Reading the interface of a minibinder for a bacterial COQ10 START domain protein

The target is a bacterial coenzyme Q-binding protein COQ10 START domain-containing protein: MGPFFRFFLALPCLLFQYTPPNIPDRRPTMAGASREETYDVPAEKYYAAVTDYNNYTKILPEVQSIHVKNKTETTASIEYTVTIIKSFKYTLKMTQKKPTLVSWDLEDGGLFKKNSGSWTITPVGENQCKVSYNIDLDLKIFAPKSVTNALVAVNLPKMMQQFADHAKTL

The starting design is a 65-residue minibinder: MTLIEELEMMMEIARRYRRELRRKIAESSSKADLKDLKKKLDYAEIFLSMLKRLRAKLEEMAAQQ

The two are predicted to dock like this:
Amino acid sequence: MGPFFRFFLALPCLLFQYTPPNIPDRRPTMAGASREETYDVPAEKYYAAVTDYNNYTKILPEVQSIHVKNKTETTASIEYTVTIIKSFKYTLKMTQKKPTLVSWDLEDGGLFKKNSGSWTITPVGENQCKVSYNIDLDLKIFAPKSVTNALVAVNLPKMMQQFADHAKTL
Amino acid sequence: MTLIEELEMMMEIARRYRRELRRKIAESSSKADLKDLKKKLDYAEIFLSMLKRLRAKLEEMAAQQ
């Protein structure tokens, strides 16, 4: 029996997921949305999950396909195809510093005017990590920053938990 | 202005924009203009879908007090 509320969205365009009632009110001066959470997985496994790009189609239901291009030890270009009511494509340039940092900028844009952000992953003892996610998102269609930030923020808790769950399988 | 009020205003703006795009598509005979207009219409429809889902989630949260 599948749950009705499995809205799993792509990094870093996680939109349309449920917001927990007590999300801290982050009022960025110029930045987008962010969230920090501690998970019962080692930092190396969380990092492995976040950089497991070809499996994003399993982790994030609206990601139709992923193409990894120009991969090195510290960079990759990731082309997303995302389907909501129609499909669109975009490409992010990922920069990686194992196991603590994955960051990105928009390389080629689809719906987005701006899409940049990062994962910061800090060990907390042997079997836990603190994960900080931030994203700054602008759409080509005008939207106030309050609306754009809300679109992202409602999805962060579930997305970050999905990567924690994936990390446990690695 | 509340987030729900901002969403409702944005949805109205986006619906007006979609209506204008549909009118321009109906009036156009240029293949290049039609391709561009149809792409813009697709993005407007995706954006409206995103706003509707956000409003639904916010209403769900309010009902779960």

The binder lays two helices against a largely hydrophobic site. Helix 1 meets the target loop at Phe142 to Pro144 and the helix that follows. Helix 2 reaches target Ile85, Phe88, Leu111, Leu151 and Val154, with salt bridges to Lys86 and Glu62. All structures and effects on binding here are computed rather than measured.

Each mutant alters the binder and is compared with the incumbent, the best design so far.

1. Tyr43 on helix 2 rests against target Gly110 and Leu111 and hydrogen-bonds to the Gly110 backbone. What does p.Tyr43Ile do? Result: the modelled interface deteriorates, and no reliable pose emerges. Isoleucine has neither the ring nor the hydroxyl and probably cannot reach this loop as well.

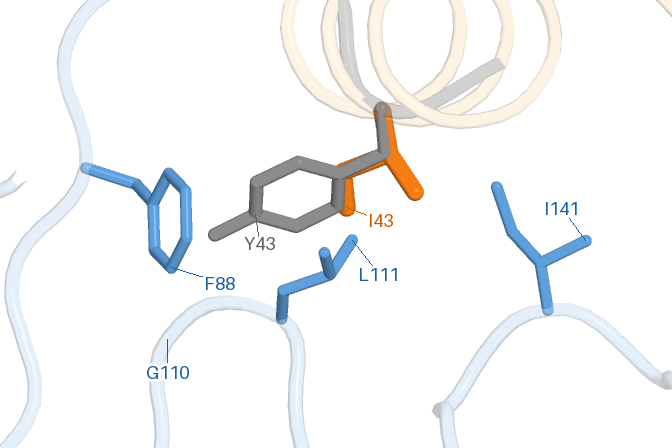
p.Tyr43Ile overlaid on the incumbent's pose, with the old side chain gray, the new one orange, and target residues including Gly110 and Leu111 blue. Dashes in these pictures mark polar contacts in a single prediction; the discussion ignores those that don't recur across predictions.

2. Ile46 on helix 2 lies against target Lys86 and Phe88. How does its isomer fare in p.Ile46Leu? Result: the calculation disfavors it and cannot place the binder with confidence. Since size is unchanged, isoleucine's branching near the backbone may matter for the fit.

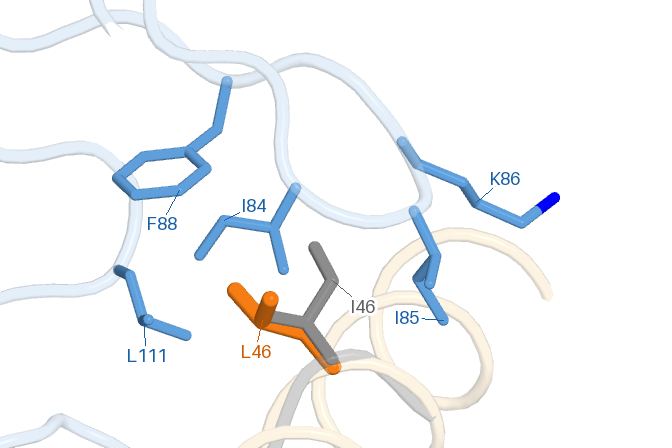
p.Ile46Leu overlaid on the incumbent's pose, beside target Ile84, Lys86 and Phe88.

3. Ser49 on helix 2 touches target Ile85. What follows from p.Ser49Ala? Result: the modelled interface improves, and this mutant becomes the incumbent. Ala49 keeps the contact, the pose shifts, and binder Glu45 gains a salt bridge to target Lys86. Alanine plausibly suits both the helix and its nonpolar neighbor better than serine.

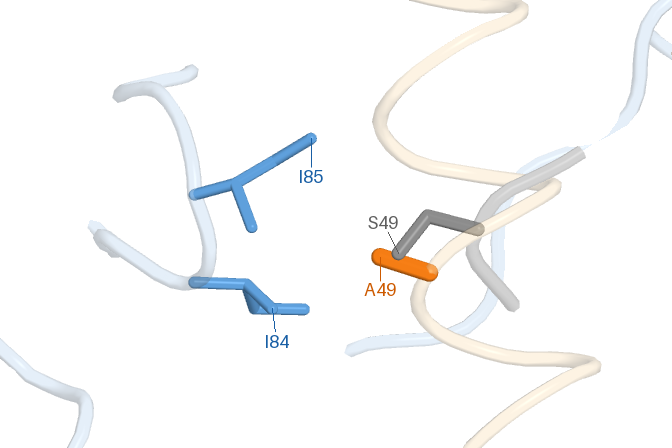
p.Ser49Ala beside target Ile84 and Ile85.

4. Leu54 on helix 2 meets the target helix at Ala150, Leu151 and Val154. What happens with p.Leu54Trp? Result: it is strongly disfavored by the calculation, with no dependable pose. The indole is probably too bulky for this meeting of helices.

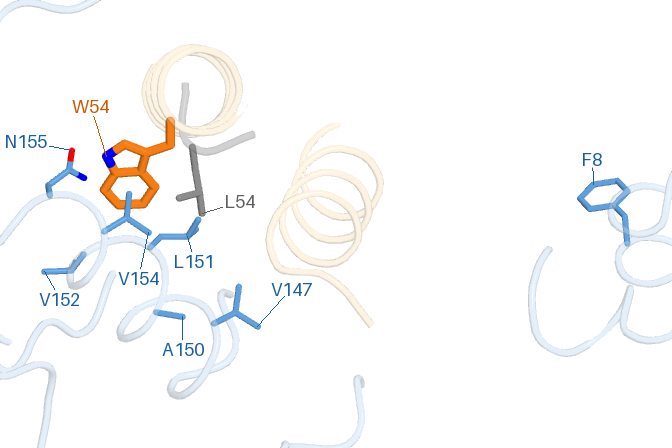
p.Leu54Trp among target Ala150, Leu151 and Val154.

5. Ile46 now touches target Phe16 as well as Lys86 and Phe88. How does p.Ile46Ser compare? Result: the modelled interface deteriorates sharply, and the binder's placement is uncertain. Together with the leucine mutant, this suggests a need for hydrophobic bulk of a particular shape.

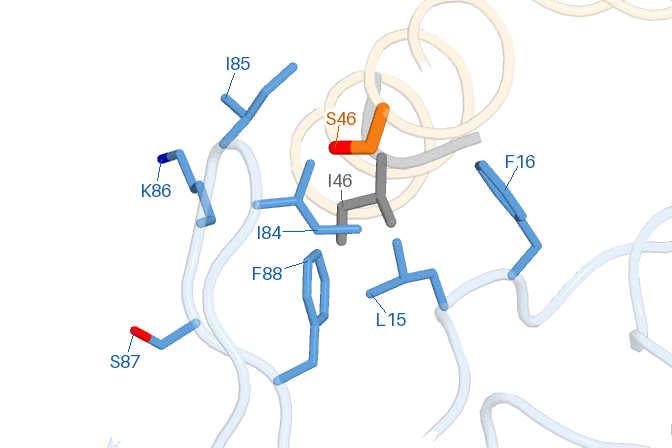
p.Ile46Ser near target Phe16, Lys86 and Phe88.

6. Arg53 on helix 2 contacts target Phe8 and forms a salt bridge with Glu62. What is the effect of p.Arg53Gln? Result: the modelled interface is about as good, and Arg53 stays. The pose shifts, and Gln53 touches target Phe4. The salt bridge may contribute little, or the new contact may offset its loss.

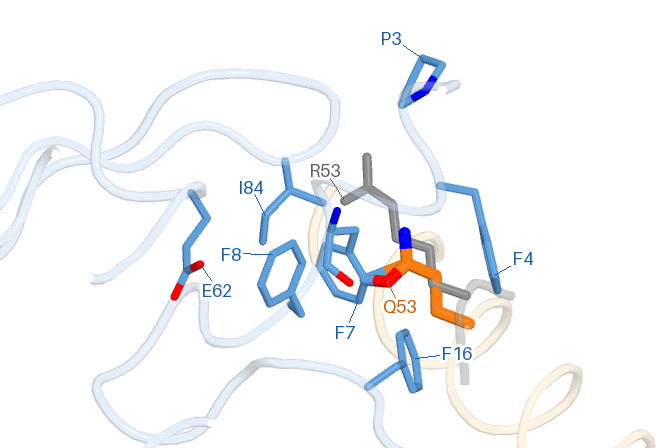
p.Arg53Gln with target Phe4, Phe8 and Glu62.

7. Ala14 on helix 1 has no consistent contact with the target. Does p.Ala14Thr matter? Result: it is favored by the calculation and joins the incumbent. Thr14 has no consistent partner either, so contacts do not explain the gain.

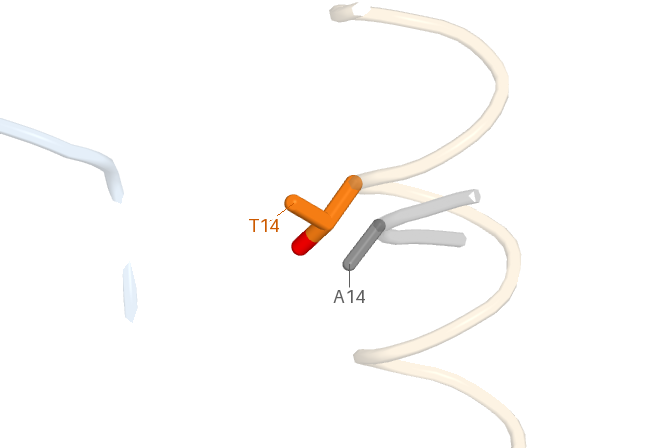
p.Ala14Thr, with no target residue near enough to draw.

8. Glu6 on helix 1 forms a salt bridge with target Arg26 and a hydrogen bond with Ser146. What comes of p.Glu6Asn? Result: the modelled interface deteriorates greatly. Asn6 keeps the hydrogen bond but loses the salt bridge, while binder Met50 picks up target Phe8. The lost charge could matter here, as could asparagine's poor tendency to form helices.

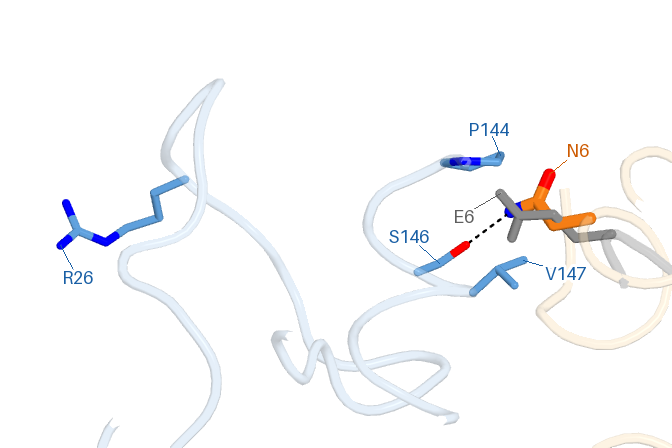
p.Glu6Asn near target Arg26 and Ser146.

9. Met10 on helix 1 sits against target loop residues Phe142 and Pro144. How does p.Met10Thr fare? Result: the modelled interface improves greatly, giving a new incumbent. Thr10 contacts target Ala143 and Pro144, and binder Ile13 now reaches target Phe142. A shorter side chain seems to let the loop settle against the helix.

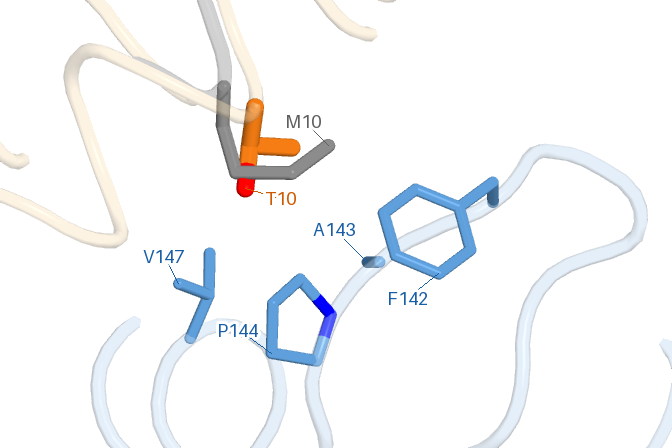
p.Met10Thr against target Phe142, Ala143 and Pro144.

10. With Thr10 against target Ala143 and Pro144, what does p.Thr10Glu bring? Result: the calculation strongly disfavors it. Glu10 keeps both neighbors, but the pose shifts, parting binder Leu3 from target Val147 and binder Ile13 from target Phe142. A longer, charged side chain probably fits this nonpolar spot badly.

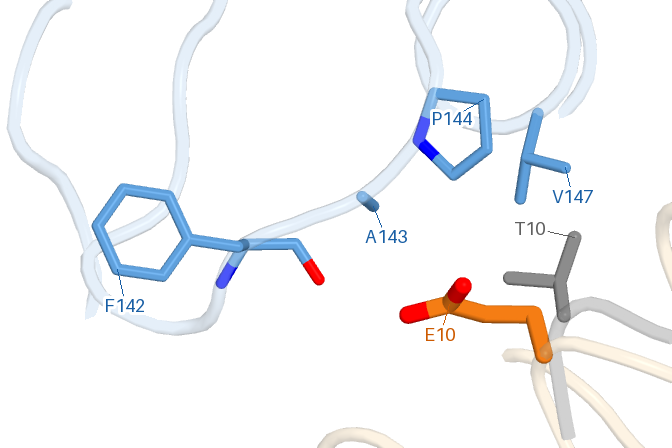
p.Thr10Glu with target Phe142, Ala143, Pro144 and Val147.

11. Ile13 on helix 1 leans on target Phe142. What about p.Ile13Met? Result: the calculation has no clear preference, so Ile13 remains. Met13 keeps the contact, and binder Tyr17 gains one with target Ile141. Either hydrophobic residue appears able to cover the ring.

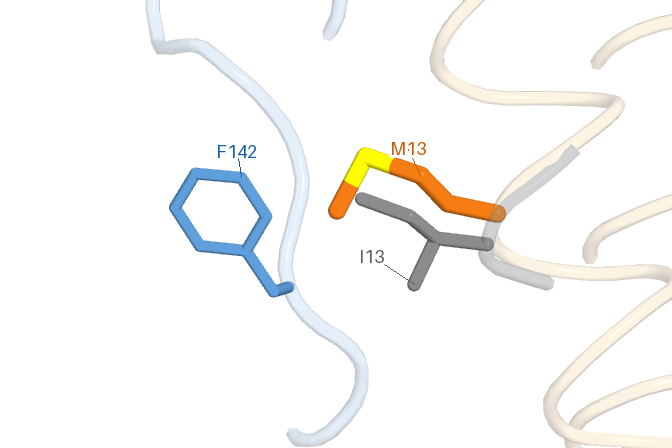
p.Ile13Met beside target Phe142.

12. Gln64, at the end of helix 2, has no regular target partner. Does p.Gln64Asn matter? Result: the modelled interface is essentially unchanged, and the incumbent stands. Asn64 also lacks a partner, as might be expected at the binder's tip.

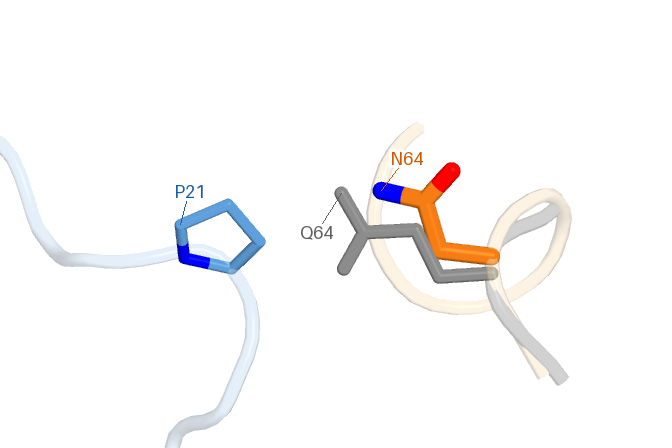
p.Gln64Asn near target Pro21, with the old binder overlaid on the new pose.

13. Leu58 on helix 2 only grazes target Val154. How does p.Leu58Phe compare? Result: the modelled interface holds level, and Leu58 is kept. Phe58 contacts target Ile23 and Val154, but this packing may be too peripheral to help.

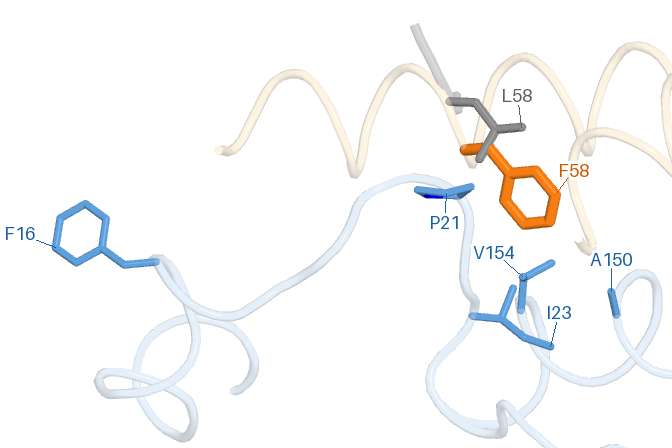
p.Leu58Phe near target Ile23 and Val154.

14. Thr10 still contacts target Ala143 and Pro144. What happens with p.Thr10Lys? Result: the modelled interface deteriorates steeply. Lys10 touches target Ala143 and hydrogen-bonds to the Phe142 backbone, but binder Ile13 loses its hold on that phenylalanine. With both charges disfavored, length is a likely shared problem.

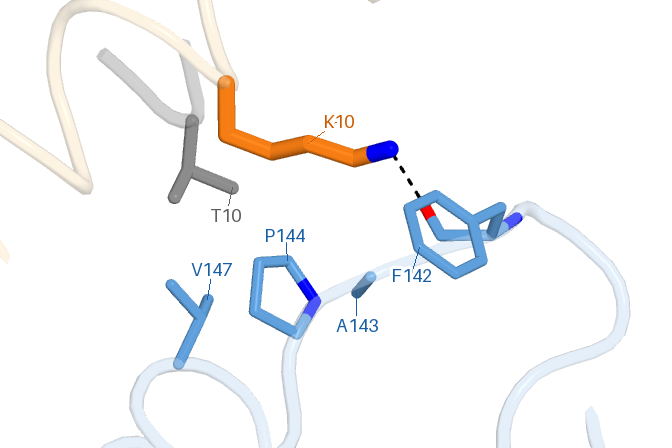
p.Thr10Lys beside target Phe142, Ala143 and Pro144.

15. At the same contact with target Ala143 and Pro144, how does an uncharged ring fare in p.Thr10Phe? Result: it is heavily disfavored by the calculation. Phe10 touches both and adds target Phe142, yet binder Leu3, Ile13 and Ile46 lose target Val147, Phe142 and Ile84, respectively. Bulk here seems to prop the surfaces apart.

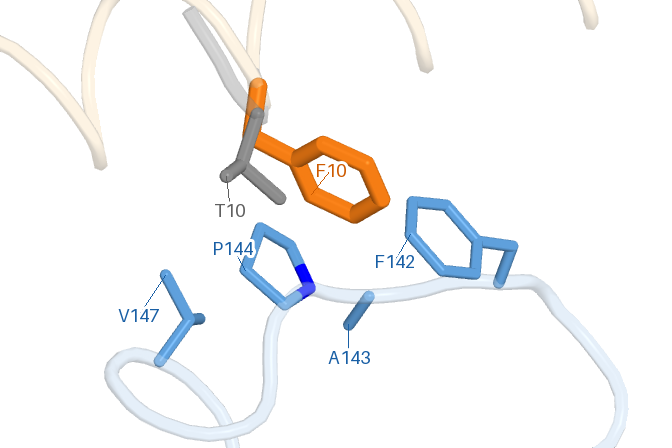
p.Thr10Phe against target Phe142, Ala143 and Pro144.

16. Met61 on helix 2 makes no lasting target contact. What does p.Met61Trp do? Result: the calculation rates it about the same, and Met61 stays. Trp61 reaches target Pro21 and Val154, again suggesting that extra packing at this end adds little.

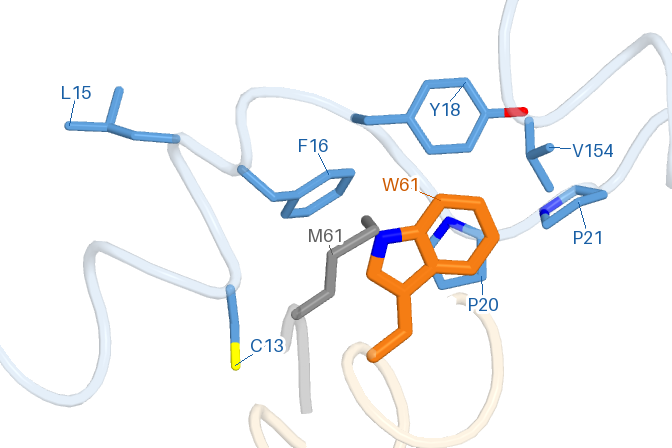
p.Met61Trp near target Pro21 and Val154.

17. In the present incumbent, Glu6 hydrogen-bonds to target Ser146 without the Arg26 salt bridge. What follows from p.Glu6Ala? Result: the modelled interface is no better or worse, so Glu6 is retained. Ala6 just brushes target Pro144, Ser146 and Val147, and binder Tyr17 gains target Ile141. The hydrogen bond looks dispensable. Alanine's ease in forming helices may explain the contrast with asparagine, though the two are tested in different incumbents.

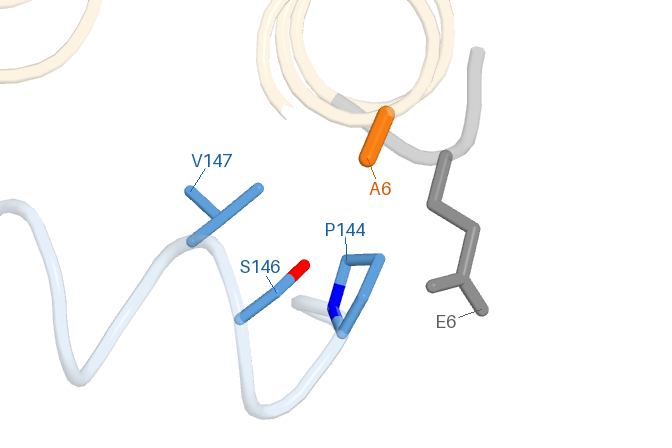
p.Glu6Ala beside target Pro144, Ser146 and Val147.

The best design carries p.Ala14Thr + p.Met10Thr + p.Ser49Ala, has a confidently predicted interface, and is strongly favored over the start: MTLIEELEMTMEITRRYRRELRRKIAESSSKADLKDLKKKLDYAEIFLAMLKRLRAKLEEMAAQQ

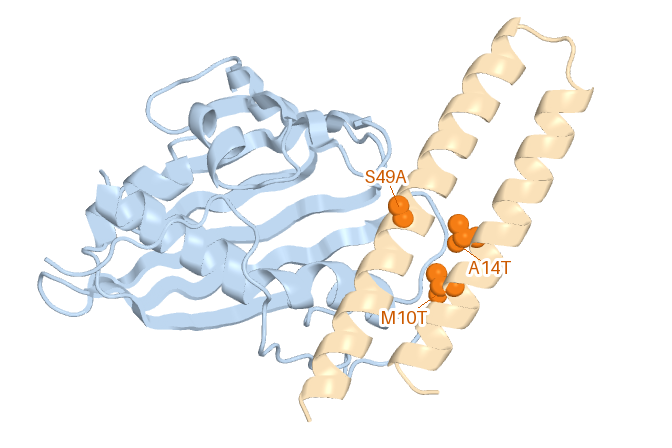
The final complex, with the target pale blue, the binder pale orange, and side chains that differ from the start as orange spheres.

The predictions favor a well-fitted hydrophobic face on binder helix 2: tyrosine at 43 against target Gly110 and Leu111, isoleucine at 46 against Phe88, alanine at 49 against Ile85, and leucine at 54 against the target helix. Binder Leu3, Phe47 and Met50 add packing, and binder Asp42 and Glu45 pair with target Lys86, though none of these is tested by mutation.

On helix 1, the predictions favor compact threonine at 10 against target Ala143 and Pro144, with isoleucine or methionine at 13 covering Phe142. Threonine at 14 is preferred for no evident reason. The calculation argues against long or bulky residues at binder position 10, asparagine at 6, isoleucine at 43, leucine or serine at 46, and tryptophan at 54. The polar contacts of binder Glu6 and Arg53 appear replaceable, and aromatic residues at 58 or 61 bring no predicted gain.